Designing a minibinder against spider vigilin

Vigilin is an RNA-binding protein, and our target, possibly a single domain of it, comes from the spider group Araneoidea. The site spans a helical face, the neighbouring strands and their connecting loops.

Target sequence: MYMEEFSIDSSVHSRIIGSRGRNVVKIMDMFKVFIRFPRPSDPDPDLVVIQGAEDDVLDAKDHLLNLEEEYLRIKNLNKFLINLK

Starting binder, 85 residues: SSKEDEALLKSGAGPLMLVIYGLKDIALGPPSIDKEMVEFVSSLSKDSPVYKFIVEMAEEAKKKGLSEDEFVKYVEEEFEKKVNQ

Predicted structure:
Amino acid sequence: MYMEEFSIDSSVHSRIIGSRGRNVVKIMDMFKVFIRFPRPSDPDPDLVVIQGAEDDVLDAKDHLLNLEEEYLRIKNLNKFLINLK
Amino acid sequence: SSKEDEALLKSGAGPLMLVIYGLKDIALGPPSIDKEMVEFVSSLSKDSPVYKFIVEMAEEAKKKGLSEDEFVKYVEEEFEKKVNQ
Repeated sequence: MYMEEFSIDSSVHSRIIGSRGRNVVKIMDMFKVFIRFPRPSDPDPDLVVIQGAEDDVLDAKDHLLNLEEEYLRIKNLNKFLINLK
Repeated sequence: SSKEDEALLKSGAGPLMLVIYGLKDIALGPPSIDKEMVEFVSSLSKDSPVYKFIVEMAEEAKKKGLSEDEFVKYVEEEFEKKVNQ
């Protein structure tokens, strides 16, 4: 089994996790991986771990990075629109 | 409750703990069925590692007669083994 650690901006973790954890559990199901988000006590709040078969881990990582980019874009657009007022 | 959900998210299993905890009455005591969570788990692929883990945790908790606190600790410990192997 393969394991990868990488950074996802903590400001988007709740959107990836979803209501009652169901969104990220669905991602784990779809890609056949386990995903660990950092606890509040962990030293790196951005560090995400994916464990599974190598190809599955790489695919799931790409999916999470795409979600991060999308959610950061939406967050920054909303912040920009609020500040124009 | 949202306070209970927040405490469960602080565990190492975090989001997955919310799903498994939503099924606790099936695993630990008289059924007070959370239909929404049952439907969610039923939608997962039965071949996926996350589905197998959810079922295993429920079965072991019932077999061992775990209290709620013991259940949360057990799931947390087993999840960390999965991610760190």

All structures and binding outcomes here are computed, with nothing measured at the bench. Each variant is built on the current lead, initially the starting design, and mutations are always in the binder. They come in groups, so individual effects can only be inferred.

At the outset, binder helices 2 and 3 lie against the target's Arg20, Arg22 and Val25. The following loop meets target Asp29, and helices 4 and 5 cover target Phe34 and Arg36.

The binder is first changed by isoleucine in place of Lys10, tryptophan in place of Glu36 and valine in place of Phe53. A severe impairment of binding is predicted. No reliable pose emerges, but tryptophan cannot reproduce Glu36's salt bridge to target Arg22, and valine offers less surface to target Phe34.

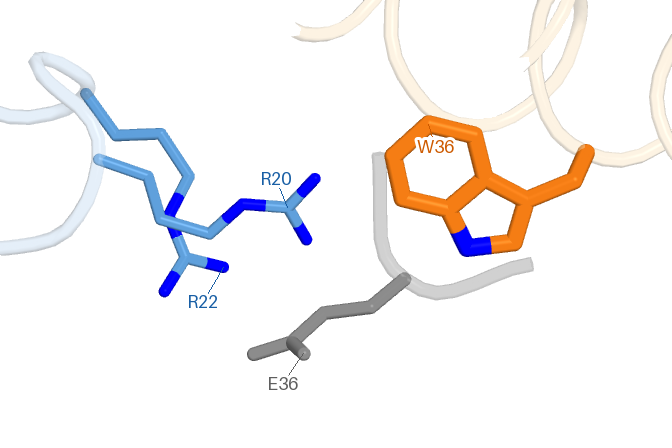
Tryptophan in place of Glu36, overlaid on the earlier pose near target Arg20 and Arg22, with the old side chain gray, the new one orange and target residues blue. The close-ups each come from a single predicted structure, whose polar contacts are dashed; the description keeps to bonds found in a majority of the models.

With tryptophan in place of Ser11, glutamate in place of Phe40 and histidine in place of Ser45, the predicted consequence is a large loss. The binder docks differently. Glu40 pairs with target Arg20 where the ring had packed against target Arg22 and Val25. His45 trades a backbone hydrogen bond to target Asp29 for contacts with target Arg20 and Val25, and Trp11 finds no stable partner. The new polar contacts apparently cannot replace the original fit.

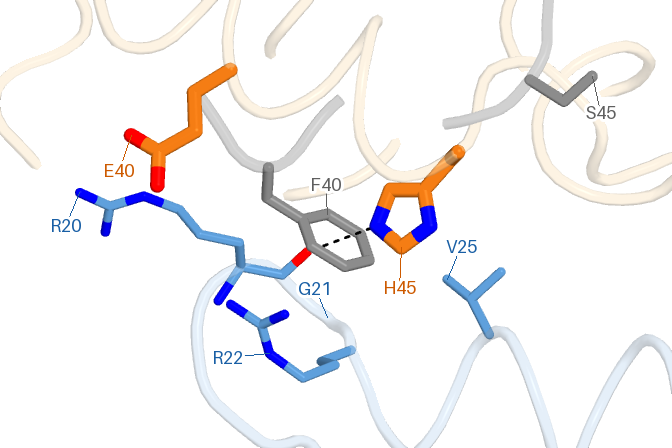
Histidine in place of Ser45 and glutamate in place of Phe40, with the old binder overlaid on the new pose by target Arg20, Gly21, Arg22 and Val25.

Introduce phenylalanine in place of Lys10, alanine in place of Pro15 and glutamate in place of Asp34, and predicted binding declines. Pro15 had nestled against target Ile17, Val24 and Phe37, whereas alanine only grazes target Val25 in a shifted pose. Phe10 leaves target Pro40, and Glu34, despite keeping the charge, loses the salt bridge to target Arg20.

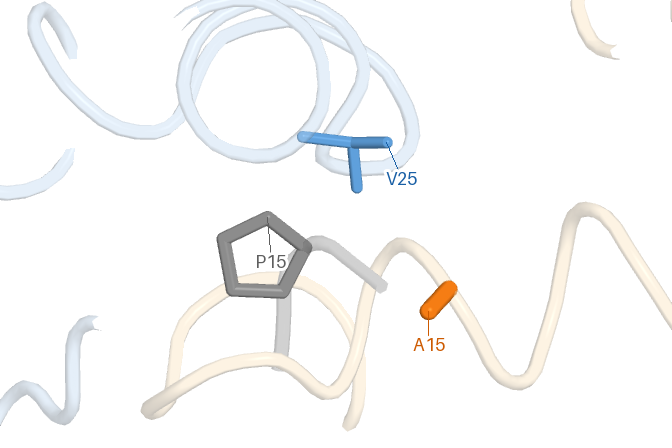
Alanine in place of Pro15 near target Val25, with the old binder overlaid on the new pose.

Following substitution of serine for Asp34, arginine for Ser43 and leucine for Phe53, modelled binding is greatly reduced. Serine gives up the salt bridge to target Arg20, and Arg43 makes no lasting contact. Leu53 still touches target Phe34, but binder Val50 no longer does, suggesting a looser hydrophobic cluster.

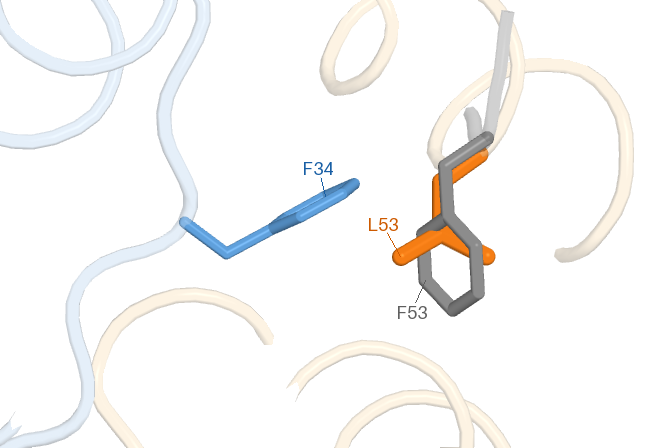
Leucine in place of Phe53 beside target Phe34.

Against the current lead, a variant with tryptophan in place of Ser11, aspartate in place of Leu18 and phenylalanine in place of Lys82 likely loses on binding. Trp11 merely brushes the target loop, Asp18 touches target Arg20 without forming a salt bridge, and Phe82 stays on target Phe34 while adding a backbone hydrogen bond to target Gln51. Binder Glu80 gains a salt bridge to target Arg39, but lost packing on target Pro40 and Arg22 may outweigh these additions.

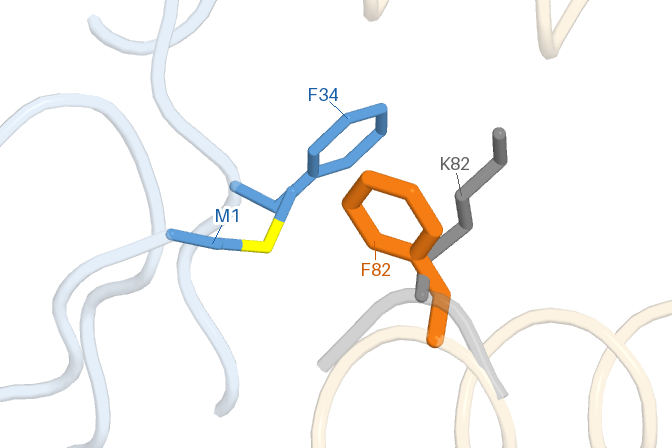
Phenylalanine in place of Lys82, with target Met1 and Phe34.

A variant with tryptophan in place of Gly12, glutamate in place of Leu18 and glutamine in place of Phe40 probably binds much worse. Neither Trp12 nor Glu18 holds onto the target. Gln40 hydrogen bonds to the backbone of target Arg22 but abandons target Val25, and the shifted pose takes binder Pro15 off target Ile17 and Val24. Again, a polar residue at 40 seems a poor substitute for the ring.

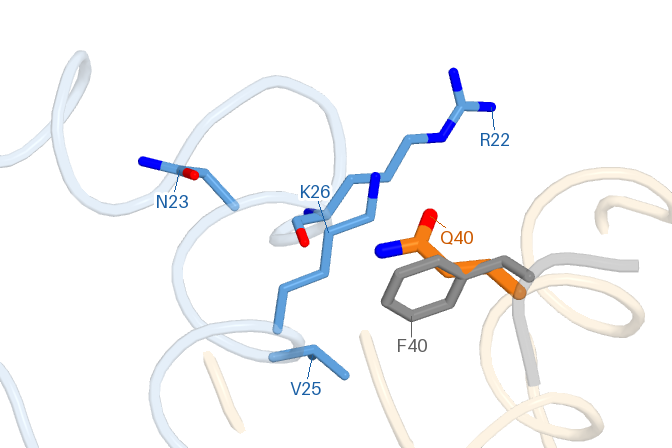
Glutamine in place of Phe40 among target Arg22, Asn23, Val25 and Lys26.

The next variant puts tryptophan in place of Phe40, tyrosine in place of Ser48 and methionine in place of Phe53. Predicted binding is badly impaired. The docking is too uncertain to interpret, though Ser48 had hydrogen bonded to target Asp29, and the larger rings at 40 and 48 could crowd the target helix.

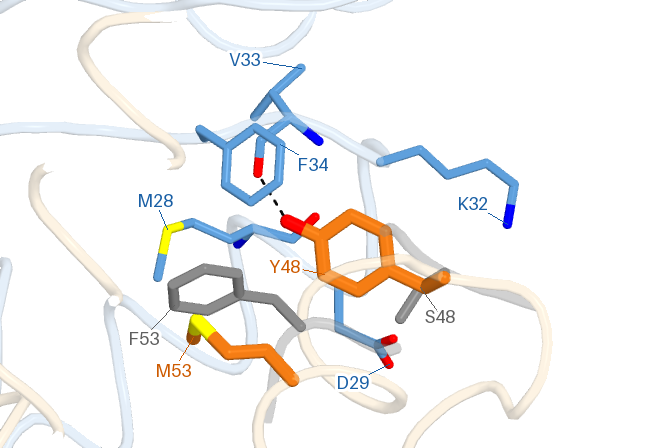
Tyrosine in place of Ser48 and methionine in place of Phe53, near target Met28, Asp29, Lys32 and Phe34.

Glutamine in place of Leu18, lysine in place of Pro49 and tyrosine in place of Val50 bring a large predicted loss. There is no dependable pose. Pro49 and Val50 had fitted against target Met28, Asp29, Lys32 and Phe34, where tyrosine may be too bulky and lysine would face a like charge.

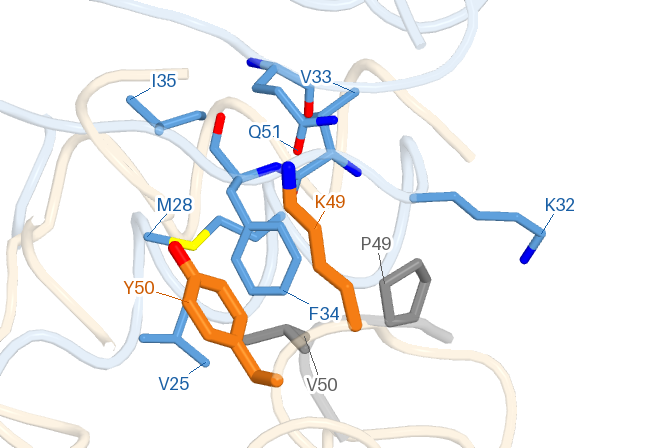
Tyrosine in place of Val50 and lysine in place of Pro49, overlaid on the earlier pose near target Met28, Lys32 and Phe34.

Put asparagine in place of Lys10, alanine in place of Gly12 and methionine in place of Leu18, and the model gives a decline in binding. Asn10 still meets target Pro40, Ala12 still skims target Arg36 and Arg39, and Met18 still rests on target Arg20. The contacts do not explain this result.

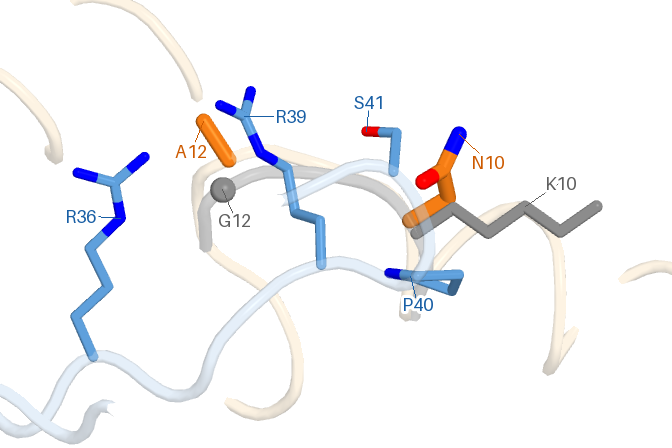
Asparagine in place of Lys10 and alanine in place of Gly12, with target Arg36, Arg39, Pro40 and Ser41.

With valine in place of Glu36, proline in place of Ser45 and glycine in place of Phe79, computed binding is sharply reduced. No convincing complex forms, so I can only reason from what is removed: the charge pairing with target Arg22, the backbone NH at 45 that could donate to target Asp29, and a ring lying against target Phe34 and Arg36.

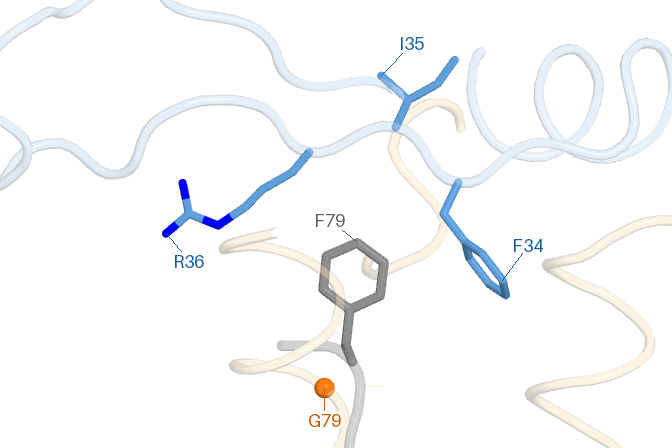
Glycine in place of Phe79, overlaid on the earlier pose by target Phe34, Ile35 and Arg36.

Tryptophan in place of Leu18, serine in place of Val83 and serine in place of Gln85 likely lose heavily to the current lead. Trp18 stays against target Arg20, and Ser85 drops a marginal contact with target Gln51. Ser83 makes a backbone hydrogen bond to that glutamine but surrenders valine's packing on target Arg36 and Val49. Binder Glu36 also loses its salt bridge to target Arg22, so the damage may extend across the interface.

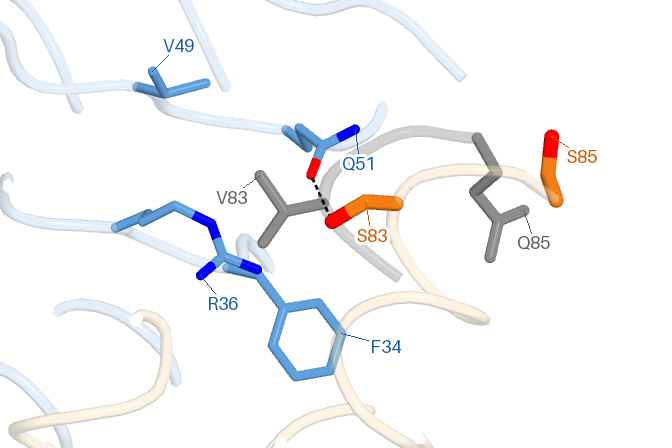
Serine in place of both Val83 and Gln85, near target Phe34, Arg36, Val49 and Gln51.

With phenylalanine in place of Gly12, asparagine in place of Asp34 and isoleucine in place of Pro49, the binder probably binds far more weakly. Its placement is unresolved. Asparagine lacks the charge that paired with target Arg20, and isoleucine may disturb the start of binder helix 4, where proline met target Lys32 and Phe34.

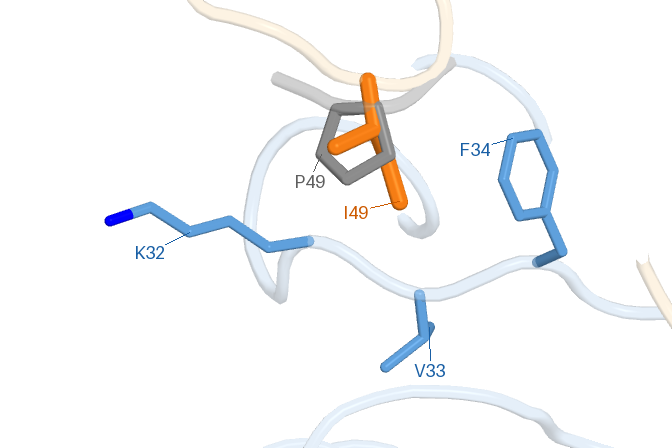
Isoleucine in place of Pro49 beside target Lys32, Val33 and Phe34.

The binder is next changed by phenylalanine in place of Leu16, alanine in place of Gly22 and glutamate in place of Asp25. An enhancement of binding is predicted. The pose shifts: whereas Leu16 touched target Val25, Phe16 lies against target Arg36 and Arg39 and forms a main-chain hydrogen bond with target Pro38. Ala22 packs against target Gly21, and the longer Glu25 reaches a salt bridge with target Arg20.

Binder Pro15 moves from target Ile17 and Val24 to His13 and Pro38, Lys10 leaves target Pro40, and Asp5 bonds to the backbone of target Arg20. The benefit may come from this reseating as a whole. All three mutations are carried into the new current lead.

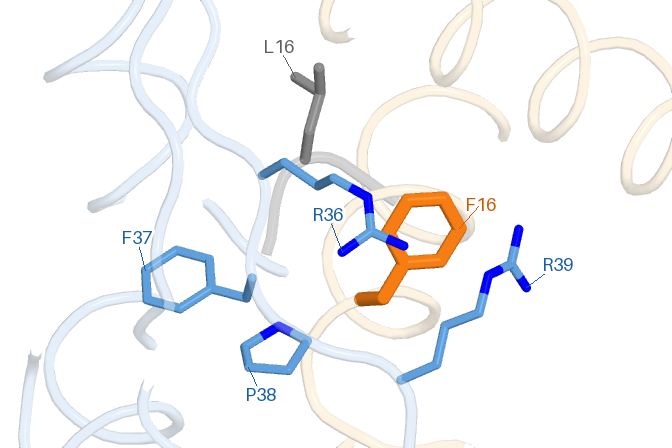
Phenylalanine in place of Leu16, with the old binder overlaid on the new pose by target Arg36, Phe37, Pro38 and Arg39.

Glutamate in place of Asp5, glutamine in place of Phe16 and isoleucine in place of Val50 yield a predicted gain. Gln16 retains its predecessor's contacts, adds packing on target Phe37 and hydrogen bonds to that residue's backbone, something a phenyl ring cannot do. Glu5 keeps the bond to target Arg20 and adds packing on target Ser19 and Arg20. Ile50 presents a slightly larger side chain to the same partners as valine.

Binder Glu36 now pairs with target Arg20 as Glu25 lets go, and the contact between binder Ala22 and target Gly21 lapses, so those earlier contacts appear dispensable. This variant becomes the current lead.

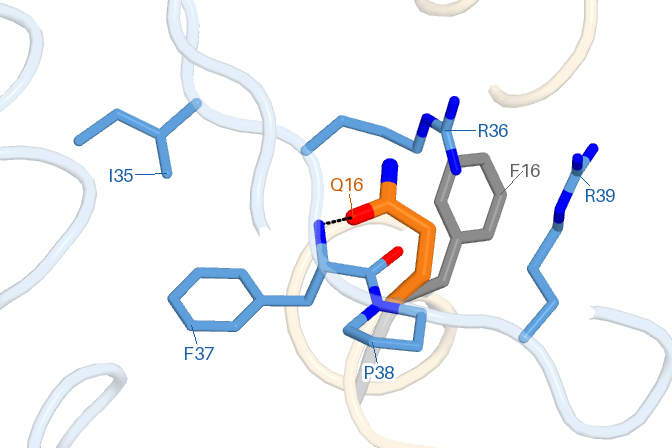
Glutamine in place of Phe16 alongside target Ile35, Arg36, Phe37, Pro38 and Arg39.

Introduce methionine in place of Gly14, tyrosine in place of Ala22 and aspartate in place of Glu80, and expected binding declines steeply. Locally things look attractive: Met14 reaches target Arg39, Tyr22 lies on target Arg20, and Asp80 pairs with target Arg39 as well as Arg36. But binder Pro15 loses target His13, Phe37 and Pro38, suggesting that the added bulk unseats helix 2.

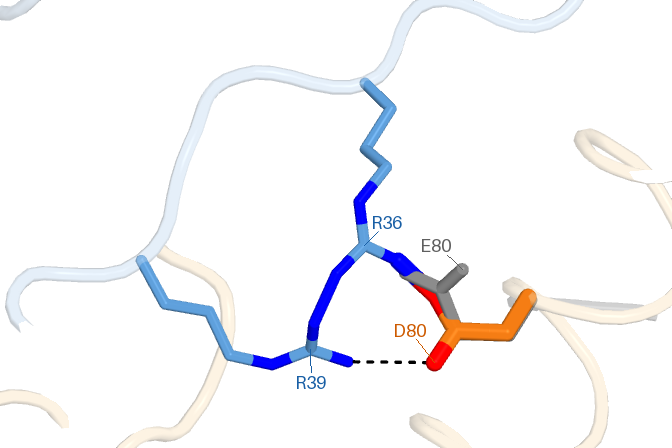
Aspartate in place of Glu80, with target Arg36 and Arg39.

After alanine replaces both Gln16 and Ser43, and isoleucine replaces Leu44, predicted binding is much reduced. Ala16 loses all of glutamine's contacts, Ala43 loses a backbone hydrogen bond to target Lys26, and Ile44 keeps target Asp29 but not Val25. The pose shifts and binder Pro15 leaves target His13 and Pro38, consistent with Gln16 helping to anchor that region.

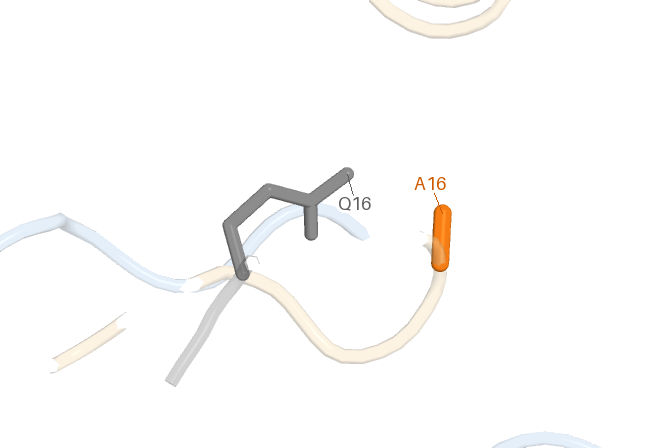
Alanine in place of Gln16, with the old binder overlaid on the new pose and no target residue near enough to draw.

Against the current lead, alanine in place of Gly14, asparagine in place of Ser48 and tyrosine in place of Phe53 likely lose by a wide margin. These modest changes leave no trustworthy pose. Space may be tight where Ser48 meets target Asp29 and Phe53 meets target Phe34, or the binder's loop may need glycine's flexibility.

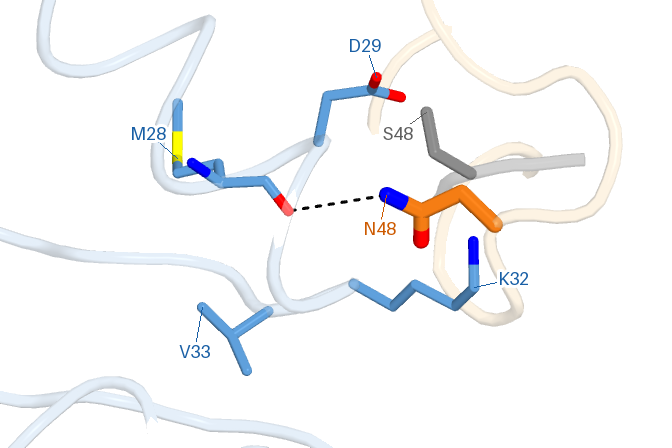
Asparagine in place of Ser48 near target Met28, Asp29, Lys32 and Val33.

A variant with aspartate in place of Glu36, leucine in place of Ser45 and tyrosine in place of Val83 probably binds much worse. It has no well-defined docking. Aspartate may be too short to bridge target Arg20 and Arg22, leucine may crowd target Asp29, and tyrosine may not fit against target Arg36 and Val49.

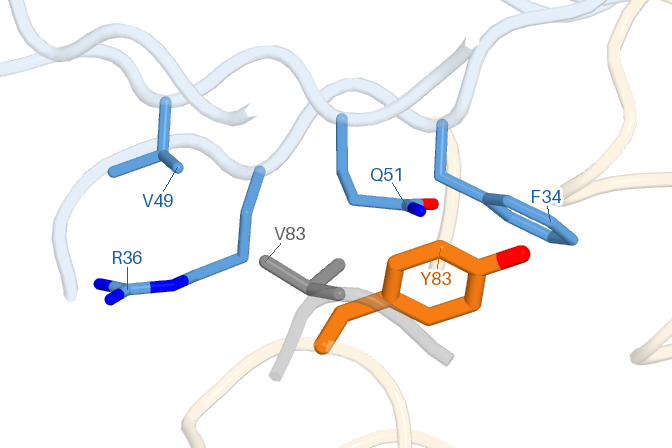
Tyrosine in place of Val83, overlaid on the earlier pose by target Phe34, Arg36, Val49 and Gln51.

The best design overall carries Glu5, Gln16, Ala22, Glu25 and Ile50. It has a confidently modelled interface and is predicted to bind far better than the starting design.

Final sequence: SSKEEEALLKSGAGPQMLVIYALKEIALGPPSIDKEMVEFVSSLSKDSPIYKFIVEMAEEAKKKGLSEDEFVKYVEEEFEKKVNQ

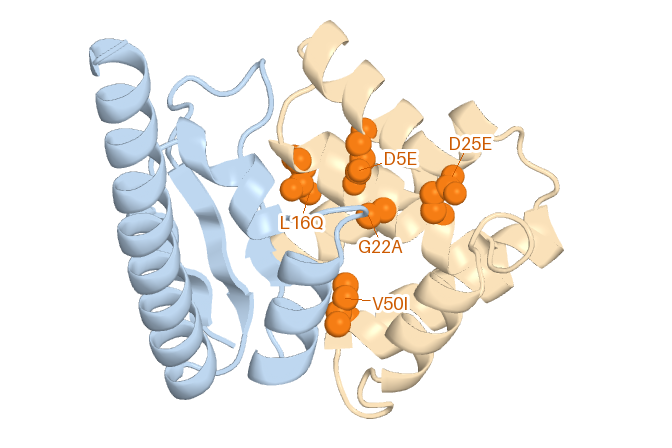
The final complex, with the target pale blue, the binder pale orange and side chains that differ from the start as orange spheres.

For this target, the predictions favor acidic side chains facing its arginines: binder Asp34 and Glu36 at target Arg20 and Arg22, and binder Glu80 at target Arg36. They favor binder Glu5 and Gln16 hydrogen bonding to the target backbone at Arg20 and Phe37, with binder Pro15 seated against target His13, Phe37 and Pro38.

The modelled interface also relies on close hydrophobic packing. Binder Phe40 and Leu44 cover target Val25, binder Pro49, Ile50, Phe53 and Phe79 surround target Phe34, and binder Val83 meets target Val49. Small serines at binder positions 45 and 48 suit target Asp29.

Bearing in mind that no mutation was tested alone, the predictions argue against neutralizing or resizing the binder's acids at 34 and 36, replacing its interface phenylalanines or prolines, enlarging those serines, or adding bulk at Gly12 and Gly14. An extra salt bridge appears to be worth little if the surrounding packing comes loose.